The surface covered by this binder was mostly helical, with stretches of loop, and mixed hydrophobic side chains with charged ones. It belonged to a GGDEF domain-containing protein from Pantoea.

Target sequence: MDLDSIRQRDDALTAHLAKLQNRRGFEQLTASLIALQGSHSVASFDIHHLKQINDQHGHDVGDLVLVTLSGLLKKGYRTKDIISRFGGEKFVIFLPNTTLEEAVLVSDRIRKNIADWQFPVVGRVTVSAGACSLMHCSNDLQKALLKSDEHLDNAKNGGRNRVIASLDKEQSPRTVRTGKGDSLMN

The starting design was a helical minibinder of 69 residues: MSLEEVGRRLYNSGDLQYDILGALILAFLAGEIKSRRAREAVVEEVAKVDPEKAAILRREVDAYDRARQ

Predicted complex (target, then binder):
């Protein structure tokens, strides 16, 4: 039985959301991919206002939002992309053989799809993302994760509902600010 | 048609709206929809798009909730 048959059986029997990697699995799966030639990128996502959703609707509704979001990420990224959940509201994606510009484009498309999605019970939910090329971080995954987190924090502080990446300079993000921002309008 | 087959067909439909309904159904079958209120919300989301598949889901959710009483 090959790995594809095992994966297909698991997808058919259980929700693929239960099969998202945790941080340890993410690091293990990406280690061999980082050694391969090519540009690789990471993106970190954070969901906005999850605490308010939990406070207003209960943690069960918040969990339903996370299930829906996980599906949107899984369907928006490619099969070869590695999608993981690092914490309660944080998701991290490794994009093999993907330049930073390509990673920003796909992540921004998914951000828009999430923003336009009608989530169960709560309706509109938005995310922010930060992206980084491993090449700009000496092909060191931990440095790239830290940088993508910094860009994610900048996206959150700069109005939310956006993707930020720095192609050449850490303090001068130049790529995506297409979202309208997402103040506490809900 | 079993609920699992419904979920898999929706999840692999190629249309994002149906794909996400499939994901929600499969999450229910995996035990990831943890409260009765959340399971009712999944039924409602499916019903907005596909009432026949919502009826299948409704029966399974009701059976699930009875078994836990």
């Amino acid at each position: 039985m090959d790995l594809d048959s095992i994966r297909q059986r698991d997808d058919a029997l259980t929700a693929h959301l239960a099969k998202l990697q945790n941080r340890r699995g993410f690091e293990q799966l990406t280690a061999s991919l980082i050694a391969l030639q090519g540009s690789h990128s990471v993106a970190s996502f954070d969901i906005h206002h999850l605490k308010q959703i939990n406070d207003q609707h209960g943690h069960d509704v918040g969990d339903l939002v996370l299930v829906t979001l996980s599906g949107l990420l899984k369907k928006g990224y490619r099969t070869k992309d590695i999608i993981s959940r690092f914490g309660g509201e944080k998701f991290v994606i490794f994009l093999p053989n993907t330049t930073l510009e390509e990673a920003v484009l796909v992540s921004d498309r998914i951000r828009k799809n999430i923003a336009d999605w009608q989530f169960p019970v709560v309706g509109r939910v938005t995310v922010s993302a930060g992206a980084c090329s491993l090449m700009h971080c000496s092909n060191d995954l931990q440095k790239a994760l830290l940088k993508s987190d910094e860009h994610l924090d900048n996206a959150k502080n700069g109005g939310r509902n956006r993707v930020i990446a720095s192609l050449d300079k850490e303090q001068s993000p130049r790529t995506v600010r297409t979202g309208k921002g997402d103040s506490l309008m809900n | 048609m079993s609920l699992e087959e419904v979920g898999r067909r929706l999840y692999n439909s190629g249309d994002l709206q149906y794909d996400i309904l499939g994901a929600l159904i499969l999450a229910f079958l995996a035990g990831e929809i943890k409260s009765r209120r959340a399971r009712e919300a999944v039924v409602e989301e499916v019903a907005k798009v596909d009432p026949e598949k919502a009826a299948i889901l409704r029966r399974e959710v009701d059976a699930y909730d009875r078994a836990r009483q």

Every structure and binding effect described here was computed, and none was measured. Each mutant was compared with the reference, the best design up to that point. Replacements always refer to binder residues.

## Mutant 1: R37E

R37E was predicted to bind far worse. In the reference, R37 on the binder's third helix made a hydrogen bond to the backbone of target H57. The mutant could not be placed reliably on the target. Glutamate cannot donate a hydrogen bond as arginine does, and it may also have been repelled by nearby target D60.

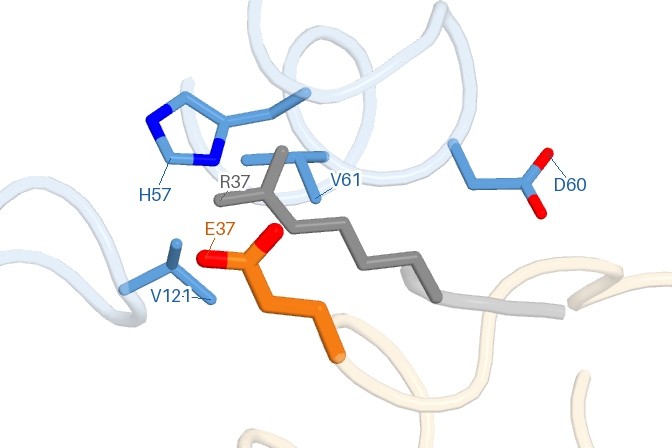
R37E near target H57, D60, V61 and V121, with the old side chain in gray, the new one in orange and target residues in blue. Throughout, dashed lines are the polar contacts of just the one model drawn; the discussion ignores those that don't recur across predictions.

## Mutant 2: L24V

L24V was computed to be highly unfavorable. L24, on the second helix, had only grazed target L64, V67 and T68, yet with valine the binding geometry became uncertain. Valine is shorter and less comfortable in a helix, so it may have disturbed the binder's own packing.

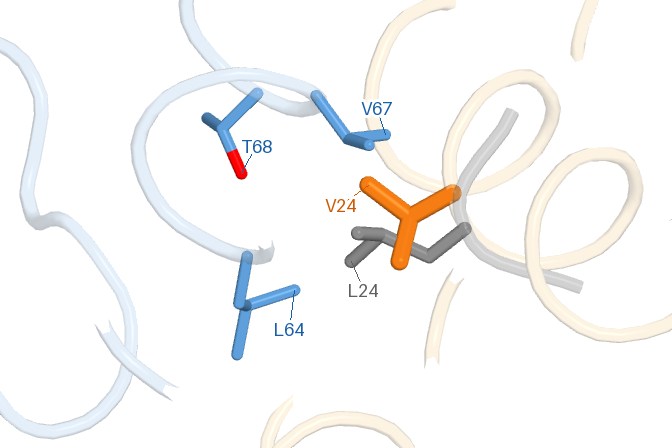
L24V beside target L64, V67 and T68.

## Mutant 3: E32L

With E32L, the design was predicted to bind worse. The loop glutamate had rested against target A18, whereas the leucine met target L13 and the binder moved. Binder S35 and R37 gained hydrogen bonds to target D60 and H57, but binder I33 left target V67. The new hydrophobic contact apparently did not pay for the rearrangement.

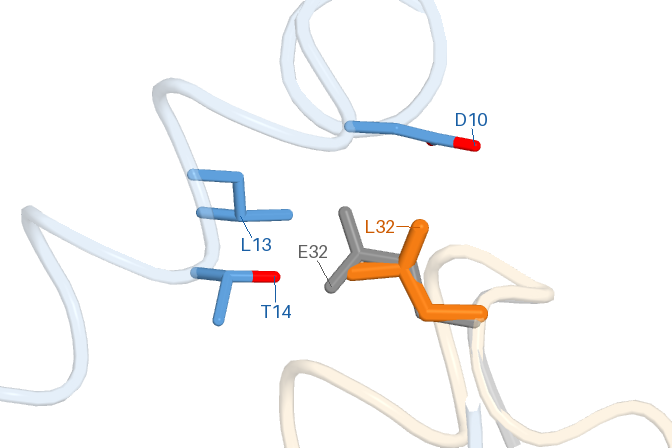
E32L near target D10, L13 and T14, with the old binder laid onto the new pose.

## Mutant 4: E32F

E32F was computed to be roughly neutral. The phenylalanine only brushed target D63. Binder I33 traded target V67 for L64, while binder L24 and A27 settled against V67. That valine stayed covered, which may explain why this hydrophobic replacement was tolerated when leucine was not.

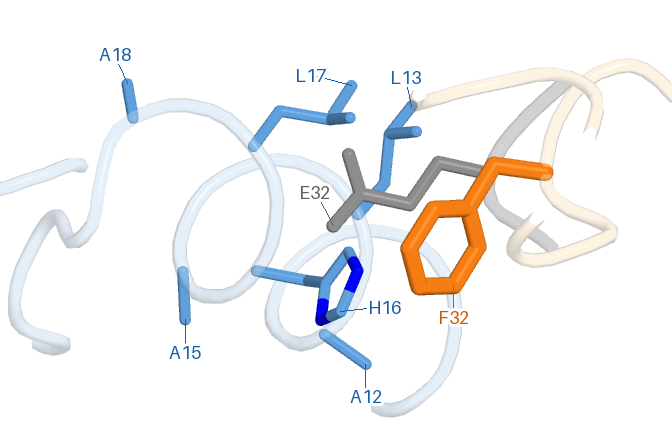
E32F with target A12, L13, A15, H16, L17 and A18.

## Mutant 5: E4A+D19Y+E45A

The combination E4A+D19Y+E45A was computed to be unfavorable. D19, on the second helix, had formed a salt bridge with target K75. Tyrosine lay against target H16, G71 and K75 but offered no charge. E45A removed a contact with target P120, and position 4 had no lasting contact either way.

The binder shifted, its Y11 losing K75 and its I33 losing target V67, although its R37 gained contact with target H57. The missing salt bridge was a plausible cause, but was not tested alone.

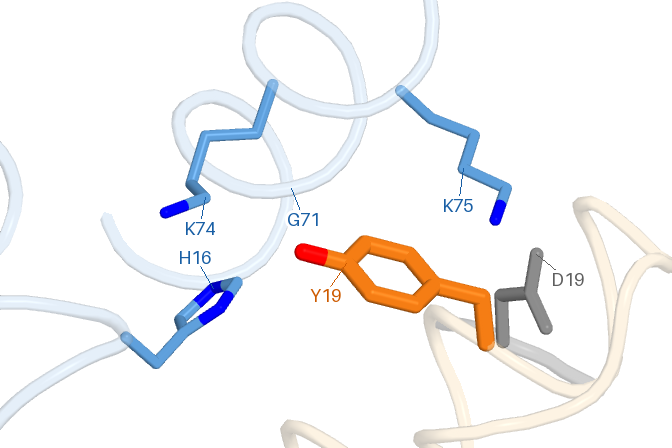
D19Y among target H16, G71, K74 and K75.

## Mutant 6: R8L+A38Y

R8L+A38Y was predicted to bind much worse. R8, on the first helix, had lightly touched target A12, and A38, on the third, had just reached target D60 and L64. No dependable complex emerged. A rigid tyrosine ring might have crowded that spot, though either replacement could have been responsible.

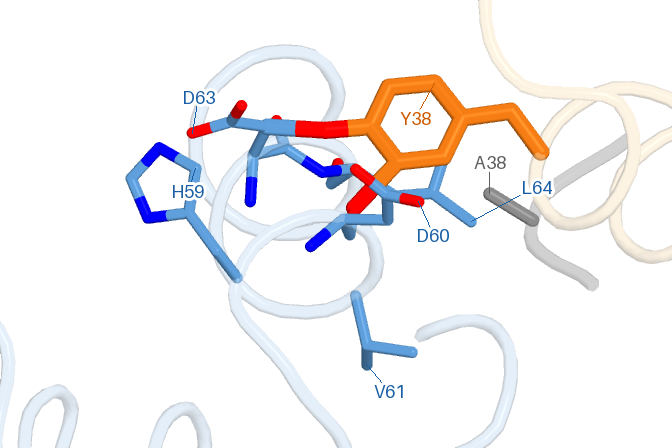
A38Y facing target H59, D60, V61, D63 and L64.

## Mutant 7: A27W

For A27W, the computed effect was strongly unfavorable. The alanine, on the second helix, had made glancing contact with target L17 and V67, and the mutant had no well-defined placement. The gap probably could not hold a tryptophan.

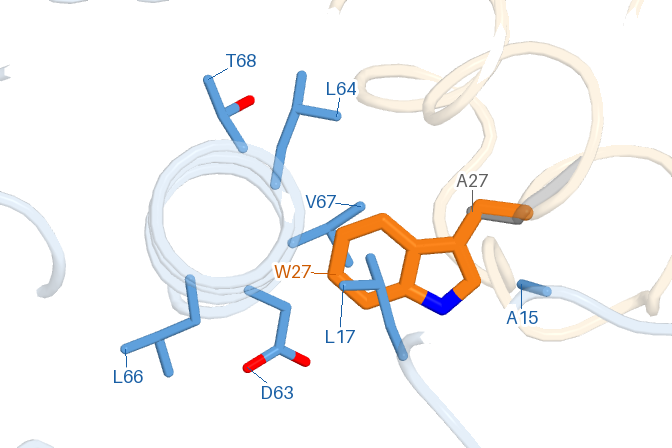
A27W laid onto the earlier design's pose, near target L17, L64, V67 and T68.

## Mutant 8: R8I

R8I was predicted to bind better and became the reference. Where arginine had skimmed target A12, isoleucine packed against it. A compact hydrophobic side chain plausibly suited the alanine's methyl group better than a flexible charged one. This also cast suspicion on A38Y in mutant 6, although leucine need not behave like isoleucine.

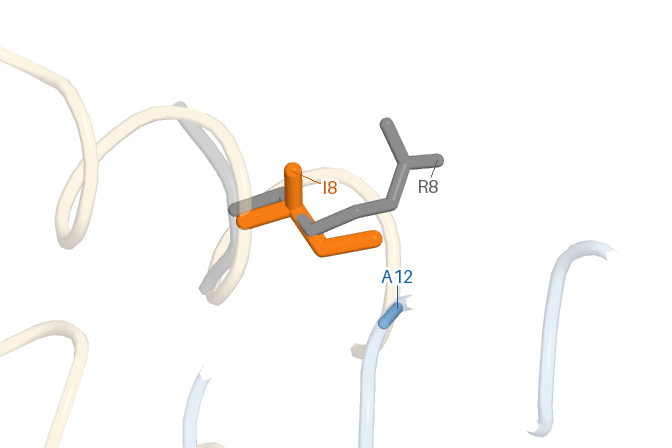
R8I next to target A12.

## Mutant 9: L26Q+A38K+E45D

L26Q+A38K+E45D was computed to be very unfavorable. In the reference, L26 on the second helix leaned on target H16, A38 lay at the edge of target D60 and L64, and E45 met target P120. The mutant's position was unresolved. A more polar residue at 26, a new charge at 38 or a shorter reach at 45 could each have contributed.

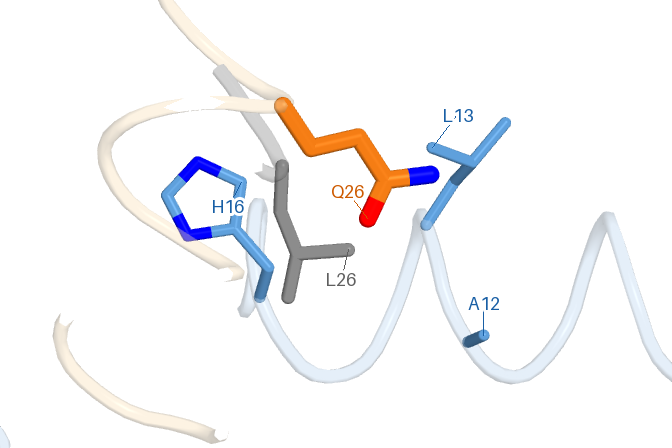
L26Q laid onto the earlier design's pose, near target A12, L13 and H16.

## Mutant 10: V6A+D19E+D65M

The mutant V6A+D19E+D65M was predicted to bind worse. Glutamate at 19 preserved both the packing and the salt bridge with target K75, and positions 6 and 65 had no persistent target contact before or after. Elsewhere, binder R37 lost its hydrogen bond to the backbone of target H57. That loss may have mattered, but the local contacts did not explain how it arose.

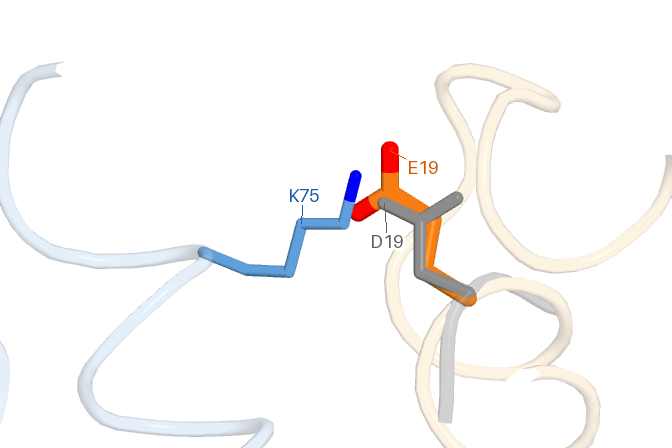
D19E beside target K75.

## Mutant 11: Y11W+L24A+L29Y

Y11W+L24A+L29Y was computed to be sharply unfavorable, and the predicted complex was unreliable. Y11, on the first helix, had lain against target K75 and shared a backbone hydrogen bond with it. L24 had skirted target L64, V67 and T68, while L29 had no regular partner on the target. Shortening L24 echoed mutant 2, but the larger rings at 11 and 29 remained suspects too.

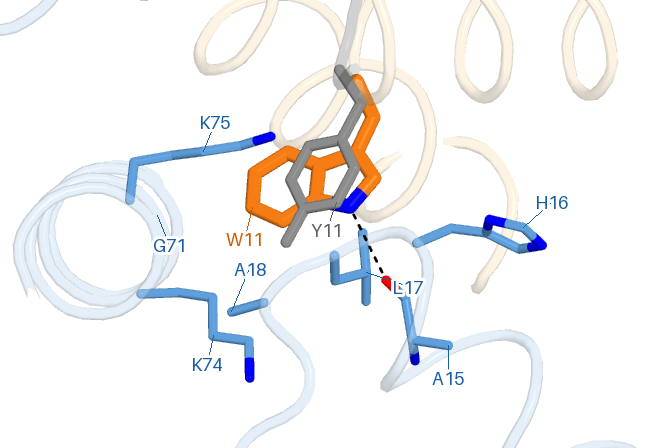
Y11W near target H16, L17, G71, K74 and K75.

## Mutant 12: Q17R+A38Q+R58Q

With Q17R+A38Q+R58Q, the design was predicted to bind better, and all three replacements were carried forward. Glutamine at 38 turned alanine's marginal contact into packing against target D60 and L64, with a hydrogen bond to the D60 backbone. Its flexible, neutral amide may have fitted where tyrosine and lysine did not, although none was tested alone.

On the second helix, arginine at 17 held target W117 more loosely than glutamine had, and position 58 stayed out of the interface. Binder L16 lost its packing with target K75, as did binder S35 with D60.

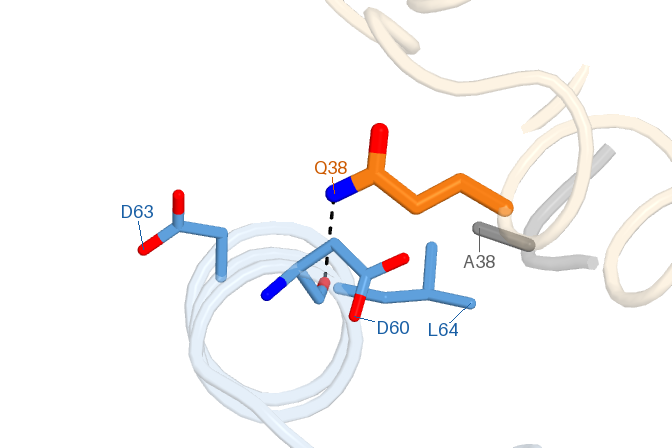
A38Q with target D60, D63 and L64.

## Mutant 13: E5R+I33T

E5R+I33T was predicted to bind far worse. E5 had made no consistent target contact, and I33, in the loop after the second helix, now only grazed target L64 and V67. The mutant could not be positioned with confidence. Threonine may have been too polar for that patch, or the charge reversal may have unsettled the first helix.

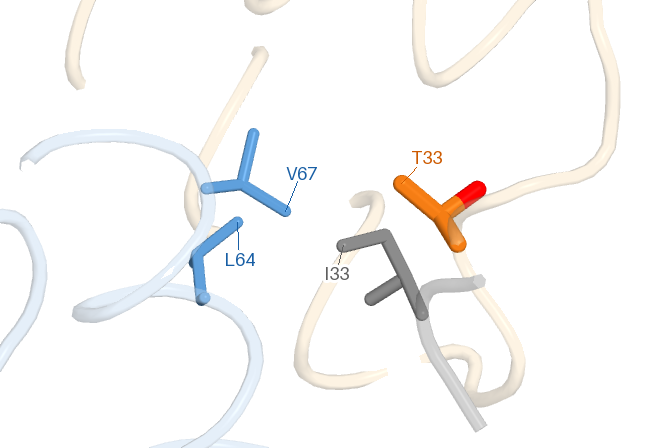
I33T near target L64 and V67.

## Mutant 14: L16M

The computed effect of L16M was highly unfavorable. The leucine, on the second helix, had nestled against target L72, N113 and W117. Methionine kept W117 and reached target K75, but gave up L72 and N113. Binder L26 also lost target L17.

New contacts along the first helix, from binder I8, Y11 and N12 to target R9, A12 and Q8 respectively, did not compensate. Leucine's branched shape therefore seemed to matter, beyond its hydrophobicity.

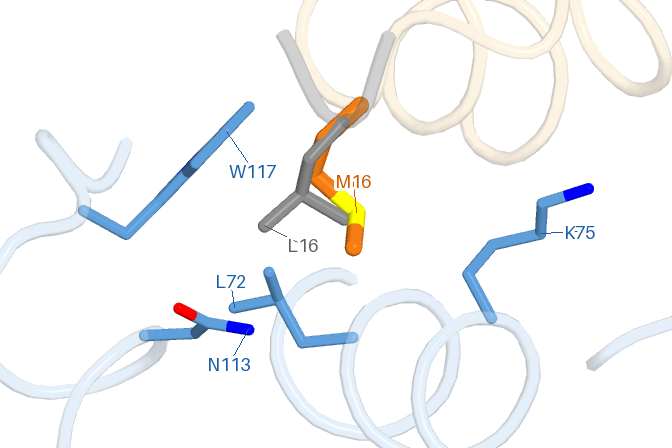
L16M among target L72, K75, N113 and W117.

## Mutant 15: R37E

Tried on the current reference, R37E was again predicted to bind much worse. By now the arginine formed a salt bridge with target D60 as well as its hydrogen bond to the backbone of target H57. Glutamate could supply neither, which probably explained why no trustworthy binding arrangement appeared.

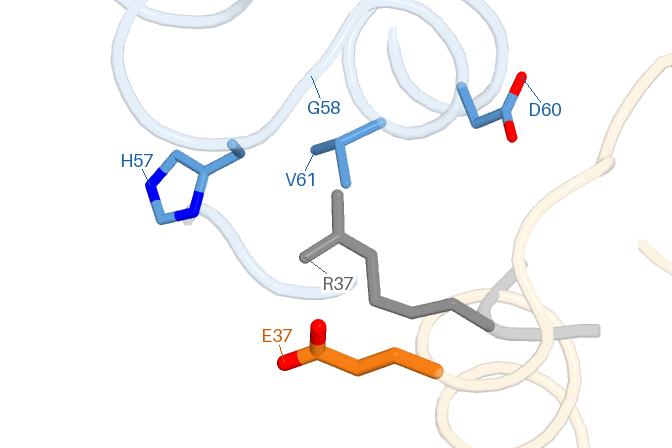
R37E near target H57, G58, D60 and V61.

## Mutant 16: S2T+A41I

S2T+A41I was computed to be favorable, and both replacements were kept. A41, on the third helix, had scarcely reached target L64, P120 and V121, whereas isoleucine sat snugly against them. Position 2 made no stable target contact with either side chain. Filling the hydrophobic hollow was thus the likelier source of the gain, which came despite binder E4 approaching the like charge of target D11.

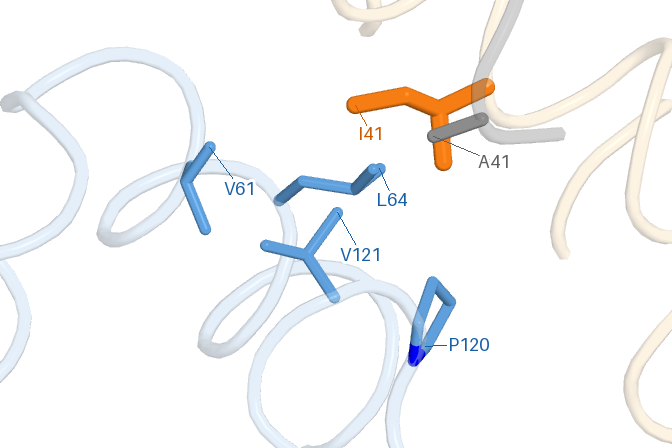
A41I with target V61, L64, P120 and V121.

## What the target wanted

The best design was mutant 16, carrying S2T+R8I+Q17R+A38Q+A41I+R58Q. It was predicted to bind far better than the start, with a confidently modelled interface.

Final sequence: MTLEEVGIRLYNSGDLRYDILGALILAFLAGEIKSRRQREIVVEEVAKVDPEKAAILQREVDAYDRARQ

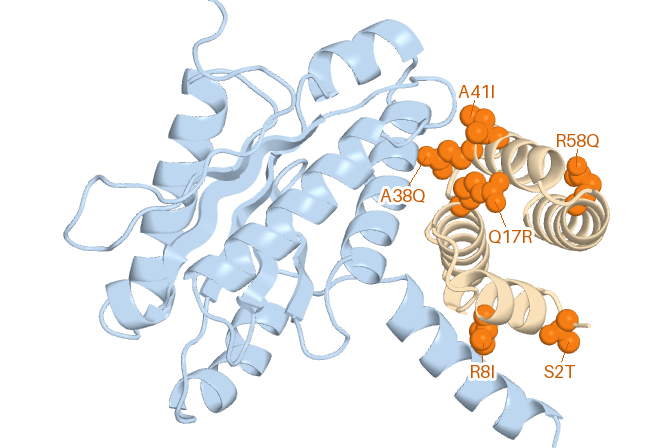
The whole final complex, with the target in pale blue, the binder in pale orange and side chains that differ from the start as orange spheres.

The predictions favored a hydrophobic center of closely matched shapes. Binder L16 and I20 covered target L72 and W117, binder I33 met target V67, and binder I41 filled the space by target L64, P120 and V121. Binder L26 lay against target T14 and L17. Isoleucine was preferred to arginine at binder position 8, although its contact was not prominent in the final complex.

Around that center, the favored designs had complementary polar groups. Binder D19 offered a negative charge to target K75, with binder Y11 alongside. Binder R37 offered a positive charge to target D60 and a hydrogen bond to the backbone of target H57, while binder S35 and Q38 also hydrogen-bonded to D60.

On the binder, the predictions argued most clearly against an acid at 37, methionine at 16, a shortened side chain at 24 and a bulky ring at 27. A light contact did not always mean spare room, and the enlargements that were kept, at 38 and 41, were of moderate size.